# Fitting a nanobody to a cyanobacterial nucleotidyltransferase domain

A phenylalanine sits on a helix of the target, a nucleotidyltransferase domain-containing protein from Cyanophyceae. In the starting design, a 121-residue nanobody gathered aromatic side chains around its ring.

Target sequence: MTNSIPYLDYWRKRQQRQQEYHQKLAKAAREKVQEIAELLIAEYPIQKIILFGSLVKGNFHAESDLDLAVAGIPESLYFEALAKVNHISDRPVDLKPLESLDEHFLKKVIATGECIYASDDSDTITGDYHRHQQ

Starting nanobody: DVQLVESGGGLVQAGGSLRLSCAASGFDIGDHDLYWGRQAPGKGREWVSGIRAEDGHLAYASSVKGRFTISRDNAKNTLYLQMNNLKPEDTALYYCARLGITPTGKGMFYWGQGTQVTVSS

Co-folded model of the target and the binder:
């Protein structure tokens, strides 16, 4: 007769509202990531920026960090860059030098992360072969 | 309160070794990315090494790769830097650091006081 019980509808609606809240958080976080990327590109010789972590995985929540792997920041300017991006963010920014990652983690970041910026020189590797054009 | 206290520096001959320690309090080092930086006289702080909280992933500046090893002991709440095959250009004040949110705002690193490493030729 009935395929919907008020108790089951309550739990389904609660789950949907929680998903919408997390989607709003993720959208706002992606706007902040764009702002951070623009700062980095303007101030440092950036070769590549890869977004990774929970924002890419789809489980971003209120206490999540922003995880970026970046090529092109000189070692002597790394702490300055990290401080600047955290200054403009309402949440912690985890900024990793791509050049310093071990091979296994680097491959994972490239394979599962989202490249949000690459200079023309950095696009000579096989990663650009996937026809993303951007 | 968050505090970081470095120790283990000293005077050492080129080719020698030192092990630096960074005792942390006010937070669990297993929950935060941690860094070693160094500062030679008249220069800015240079990033040396880092350890990622989430998976313990290690990273090293190219100038120290293969010579330095970062590690941590979560039970002692202590970060370490093993420095081997030291060179005169490694001479610097060495700092450990944690990035976090503080009530004081900008420049959101917690730094220790540093420990001096001097490598003589």
């Amino acid at each position: 007769m009935t395929n919907s019980i008020p108790y089951l509808d309550y739990w389904r609606k609660r789950q949907q509202r929680q998903q919408e809240y997390h989607q709003k958080l993720a959208k706002a976080a992606r706007e902040k990531v764009q702002e951070i990327a623009e700062l980095l590109i303007a101030e440092y010789p950036i070769q590549k920026i890869i977004l990774f972590g929970s924002l890419v995985k789809g489980n971003f929540h209120a206490e999540s960090d922003l995880d970026l792997a970046v090529a092109g920041i000189p070692e002597s300017l790394y702490f300055e860059a990290l401080a600047k991006v955290n200054h403009i963010s309402d949440r912690p920014v985890d900024l990793k030098p791509l050049e310093s990652l071990d091979e296994h983690f680097l491959k994972k970041v490239i394979a599962t992360g989202e490249c949000i910026y690459a200079s023309d020189d950095s696009d000579t590797i096989t990663g650009d072969y996937h026809r993303h054009q951007q | 309160d968050v505090q970081l206290v470095e120790s283990g520096g000293g005077l050492v001959q080129a080719g020698g070794s030192l092990r630096l320690s960074c005792a942390a309090s006010g937070f669990d080092i297993g929950d935060h990315d941690l860094y070693w930086g160094r500062q030679a006289p008249g220069k800015g702080r240079e990033w040396v090494s880092g350890i990622r909280a989430e998976d313990g992933h290690l990273a090293y500046a190219s100038s120290v790769k293969g010579r330095f090893t970062i590690s941590r002991d979560n039970a002692k709440n202590t970060l370490y830097l093993q420095m081997n095959n030291l060179k005169p250009e490694d001479t610097a004040l060495y700092y450990c650091a944690r990035l976090g949110i503080t009530p004081t705002g900008k420049g959101m690193f917690y730094w220790g006081q540093g420990t001096q490493v001097t490598v003589s030729s």

That phenylalanine is the target's F79, and its partners were the binder's Y35, W47, F109 and W111. Numbering runs sequentially along each chain, without an antibody scheme. All structures and binding changes here were computed, and none was measured. Each mutant was built on and compared with the template, the best design up to that point.

## 1. G107I

The G107I mutant's predicted grip on the target was looser than before. The binder's G107, in CDR3, had no stable contact with the target, and the isoleucine version could not be placed reliably, so contacts do not explain the loss. The starting design remained the template.

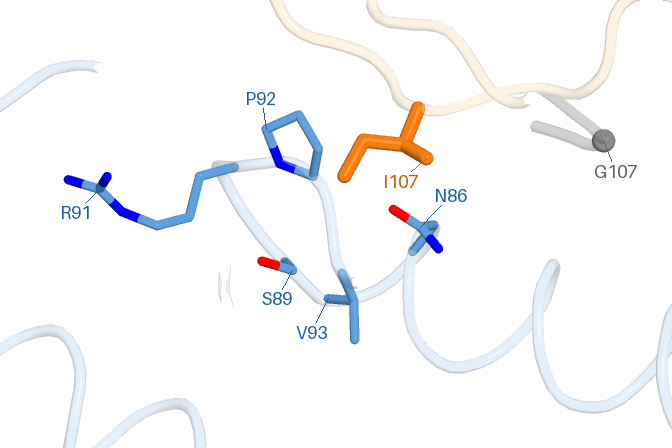
G107I laid onto the template's pose, with the old residue in gray, the new in orange and target residues N86, S89, R91, P92 and V93 in blue. Dashes in these pictures mark polar contacts in a single prediction; the text goes by what most predictions agree on, which may be fewer bonds.

## 2. L99D

With L99D, predicted engagement with the target faded sharply. The binder's L99, in CDR3, had rested against target L82 and N86, whereas the mutant had no dependable binding geometry. Burying a carboxylate beside a leucine means stripping away its water, which probably made aspartate a poor fit. Leucine stayed.

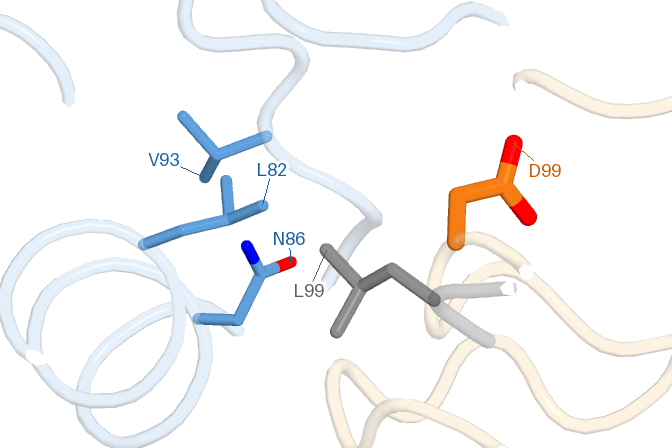
L99D overlaid on the template's pose, beside target L82, N86 and V93.

## 3. D33S and Y35W

Set against the template, the D33S/Y35W mutant was predicted to bind far more weakly. In CDR1, D33 had sat near the like charge of target D94, while Y35 lay against target Y78, F79 and L82. No convincing complex emerged. Serine should ease the repulsion, so the bulky tryptophan is a plausible culprit, but the effects were not separated. Neither mutation was kept.

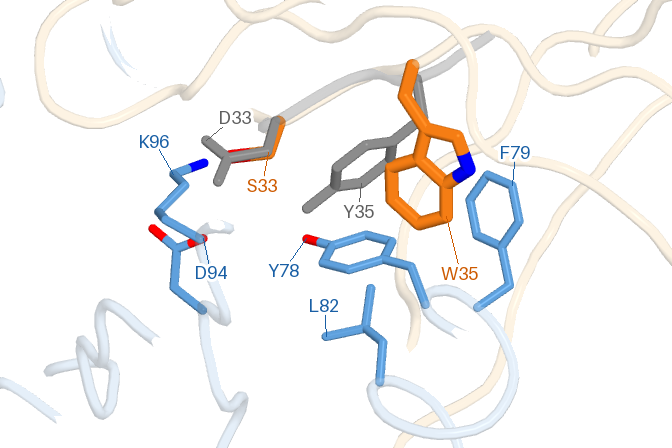
D33S and Y35W overlaid on the template's pose, with target Y78, F79, L82, D94 and K96.

## 4. H57Y

H57Y gave a worse predicted binder. The CDR2 histidine had touched target L101 and F105, and with tyrosine the binder's placement became uncertain. The larger ring may have been hard to accommodate there. The template was unchanged.

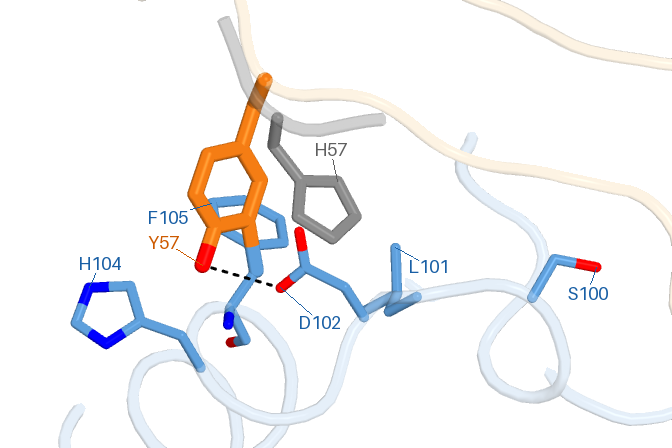
H57Y beside target S100, L101, D102, H104 and F105.

## 5. F109I

For F109I, predicted binding improved relative to the template. The CDR3 phenylalanine had covered F79, L82 and A83 on the target helix, and isoleucine held on to L82 and A83. Elsewhere, binder Y35 gained a hydrogen bond to target D94, while framework residues R45 and E46 met target F79 and E75, respectively. Binder L99 lost touch with target N86, as did binder K106 with target H87.

A smaller side chain that was still hydrophobic may have let the nanobody settle differently against the helix. This mutant became the template.

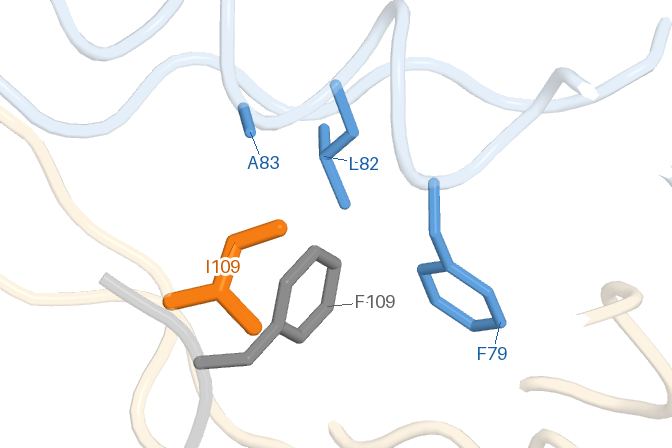
F109I against target F79, L82 and A83.

## 6. Y35P

The Y35P mutant's modelled grip was far looser than before. In CDR1, Y35 had been leaning on target F79 and hydrogen bonding to target D94. Proline offers neither an aromatic ring nor a hydroxyl, and it may also have distorted the backbone. The mutant found no clear position on the target and was dropped.

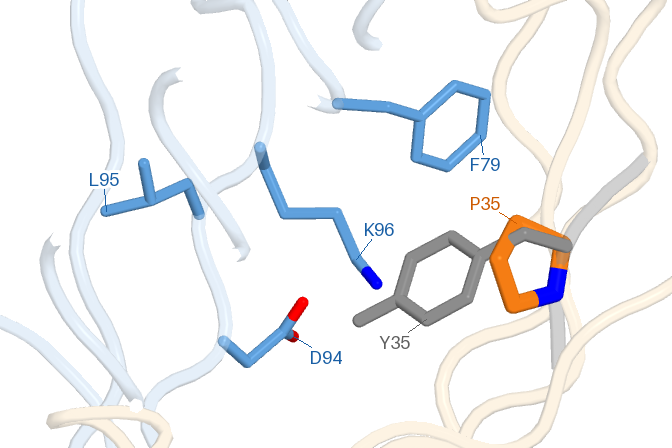
Y35P overlaid on the template's pose, near target F79, D94, L95 and K96.

## 7. G107L

With G107L, computed engagement fell steeply. In the current template, the backbone of binder G107 formed hydrogen bonds with the backbones of target N86 and S89. Adding a side chain may have obstructed that close approach, although the mutant's structure was too uncertain to show it. The template kept its glycine.

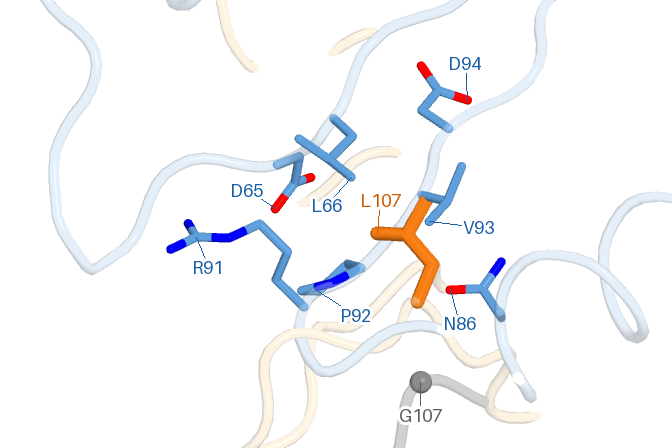
G107L overlaid on the template's pose, among target residues including N86, R91, P92 and D94.

## 8. H57Y and G107F

Compared with the template, the H57Y/G107F mutant was expected to bind much more weakly. Binder H57 had contacted target F105, and binder G107 had made its backbone bonds to target N86 and S89. Neither replacement could be located with confidence. H57Y had already hurt on its own in the starting design, so the phenylalanine cannot be assigned all the blame. Both were discarded.

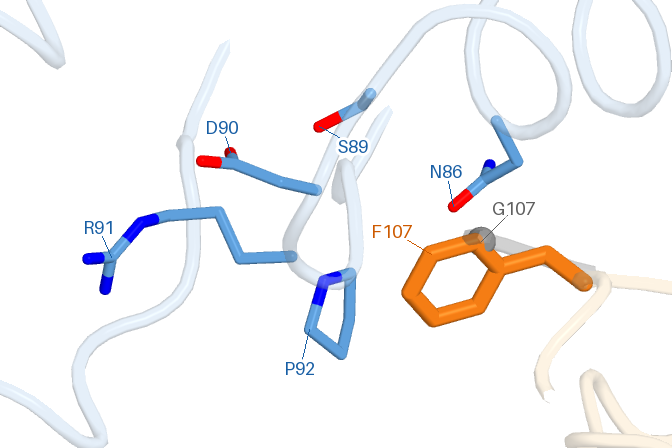
G107F beside target N86, S89, D90, R91 and P92.

## 9. G107Q

G107Q made a far worse predicted binder. No trustworthy arrangement replaced the one in which the glycine bonded to target N86 and S89. Polar glutamine fared much as leucine had, suggesting that the trouble in this template was fit or backbone shape more than polarity. It was not kept.

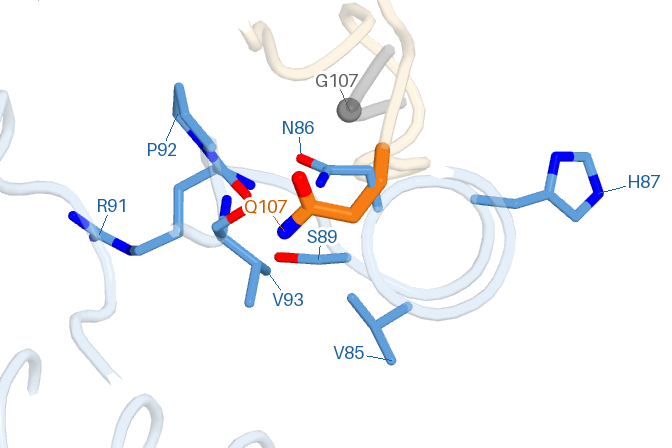
G107Q overlaid on the template's pose, with target residues including N86, H87, S89 and R91.

## 10. R52Y

For R52Y, modelled binding improved over the template. The CDR2 arginine had contacted the target's F52, K96 and F105 and formed a salt bridge with its D67. Tyrosine retained only K96 and F105. A neutral ring plausibly suits this spot, since it can lie along a lysine without bringing another positive charge.

The rest of CDR2 also engaged more fully. Binder E54 gained a salt bridge with target K108, binder H57 reached target H104, and binder L58 paired its backbone with that of target D102. Framework R45 let go of target F79. R52Y joined F109I in the template.

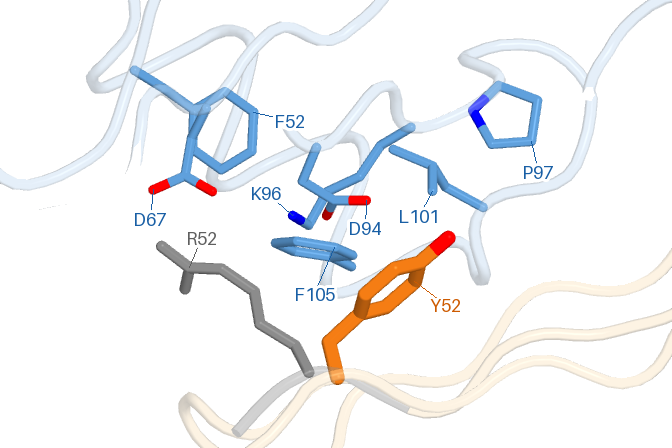
R52Y among target residues including F52, D67, K96 and F105.

## 11. L58E

The L58E mutant's predicted grip was about as tight as before. In CDR2, L58 had hydrogen bonded through its backbone to target D102, whereas glutamate only grazed target S100, L101 and D102. Binder H57 picked up a hydrogen bond to that same aspartate, perhaps offsetting the loss. The template stayed as it was.

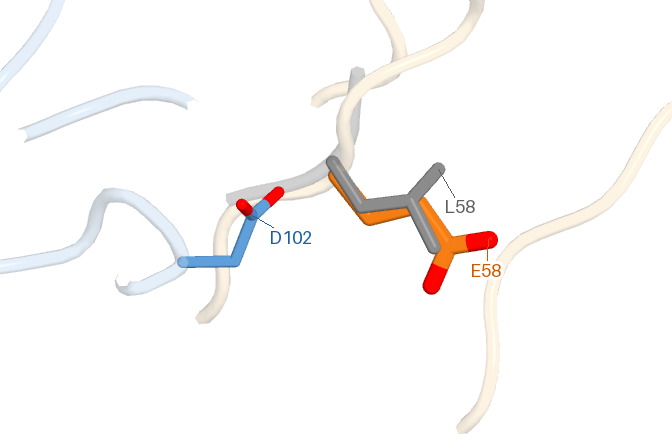
L58E next to target D102.

## 12. L58T and G107I

With L58T and G107I together, predicted engagement strengthened. Binder T58 preserved the backbone hydrogen bonds to target D102. Binder I107 traded glycine's backbone bonds for packing against target N86, R91 and P92. The binder's Y35, L99 and I109 also regained target L82, N86 and F79, respectively. Lost were a salt bridge from binder E54 to target K57, and the contacts of binder L99 and I101 with target D94 and R91.

G107I alone had weakened the starting design in the predictions, so its effect apparently depended on its surroundings, whether T58, the earlier mutations or both. Neither new mutation can take sole credit. Both entered the template.

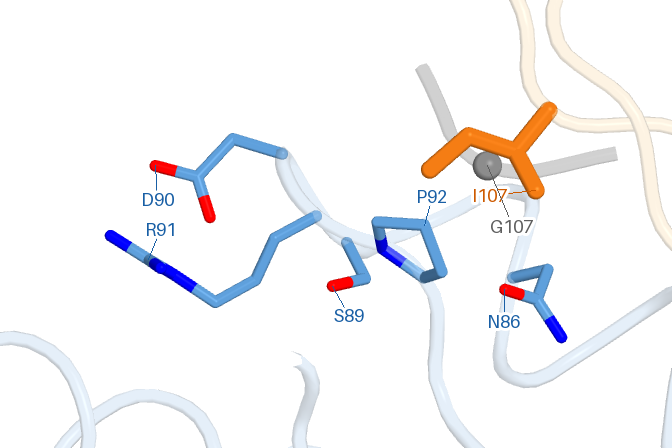
G107I beside target N86, S89, D90, R91 and P92.

## 13. Y52R and I101L

Against the template, the Y52R/I101L mutant was computed to bind far more weakly. The restored arginine kept tyrosine's contacts with target K96 and F105 and added a salt bridge to target D94. In CDR3, I101 had only brushed target P92, and leucine made no lasting contact.

These contacts hardly explain so large a drop. Its direction agreed with the earlier preference for tyrosine, though I101L may have contributed. Neither was carried forward.

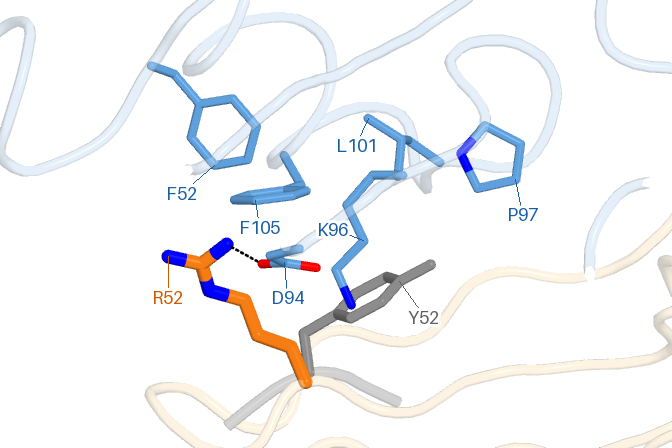
Y52R among target residues including D94, K96 and F105.

## 14. Y52L and I107L

Y52L with I107L produced a much worse predicted binder. Binder L52 still touched target K96 and F105. Binder L107 kept target N86 but exchanged the loop residues R91 and P92 for A83 on the helix. Binder H57 gained packing and a hydrogen bond with target D102. Losing the aromatic ring, the hold on the loop or both may have outweighed those gains. The pair was rejected.

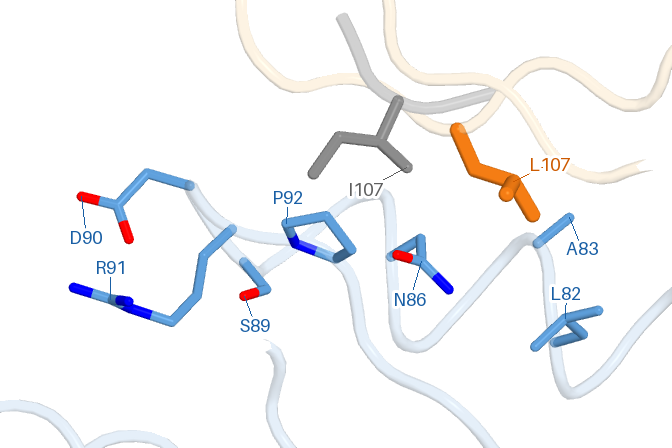
I107L with target residues including A83, N86, R91 and P92.

## 15. H57Y and I107L

For H57Y with I107L, predicted binding deteriorated greatly relative to the template. Binder Y57 kept target F105 but lost H104. Binder L107 touched target N86, R91 and P92, just as isoleucine had, while binder E46 gained target E75 and binder L99 lost target L82. The result fit tyrosine's earlier showing at position 57, but leucine's share is unknown. The template stood.

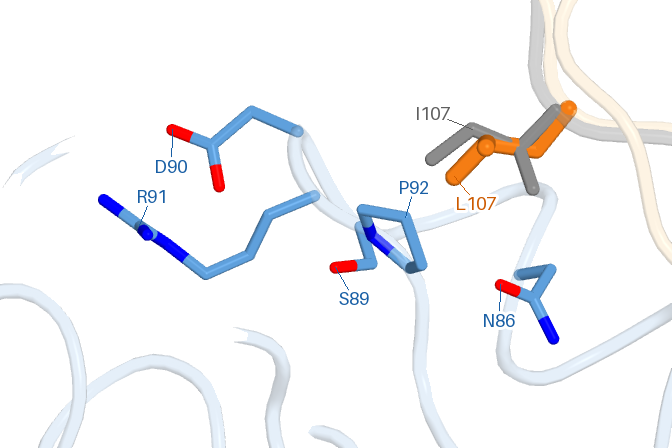
I107L beside target N86, S89, D90, R91 and P92.

## What this target wants

The best design of the series was mutant 12, carrying R52Y, L58T, G107I and F109I. Its predicted binding was far better than the start's, and its interface was modelled with confidence.

Final nanobody: DVQLVESGGGLVQAGGSLRLSCAASGFDIGDHDLYWGRQAPGKGREWVSGIYAEDGHTAYASSVKGRFTISRDNAKNTLYLQMNNLKPEDTALYYCARLGITPTGKIMIYWGQGTQVTVSS

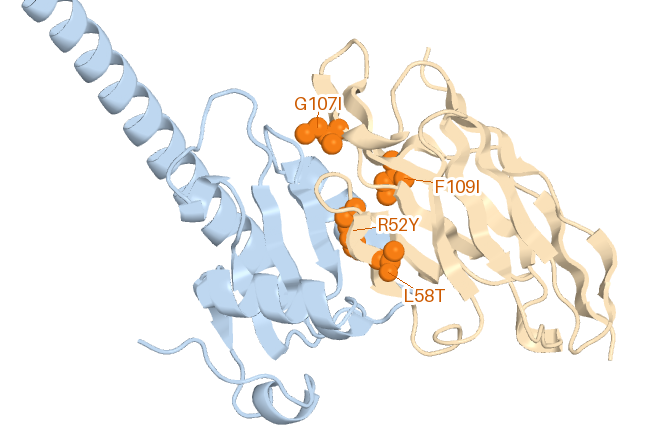
The final complex, with the target in pale blue, the binder in pale orange and side chains that differ from the start as orange spheres.

The predictions favor a hydrophobic cover for the target helix bearing F79, L82 and A83, supplied by binder Y35, W47, L99, I109 and W111. At binder position 109, isoleucine did better than phenylalanine. Beside target K96 and F105, they favor a neutral aromatic residue at binder position 52, with histidine at 57 against target H104 and F105.

Backbone hydrogen bonds also carried the modelled interface, linking binder W47, T58 and Y60 to target E75, D102 and S100, respectively. Binder D33 and D55 added salt bridges to target K96 and K108. Isoleucine at binder position 107 fitted against target N86, R91 and P92, but came out ahead only in company with the other retained mutations.

On the binder, the predictions argue against aspartate at 99, proline at 35 and tyrosine at 57. Every mutant with leucine, phenylalanine or glutamine at 107 also ranked far lower. Tryptophan at 35 and leucine at 52 deserve caution, although each was tested only as part of a pair.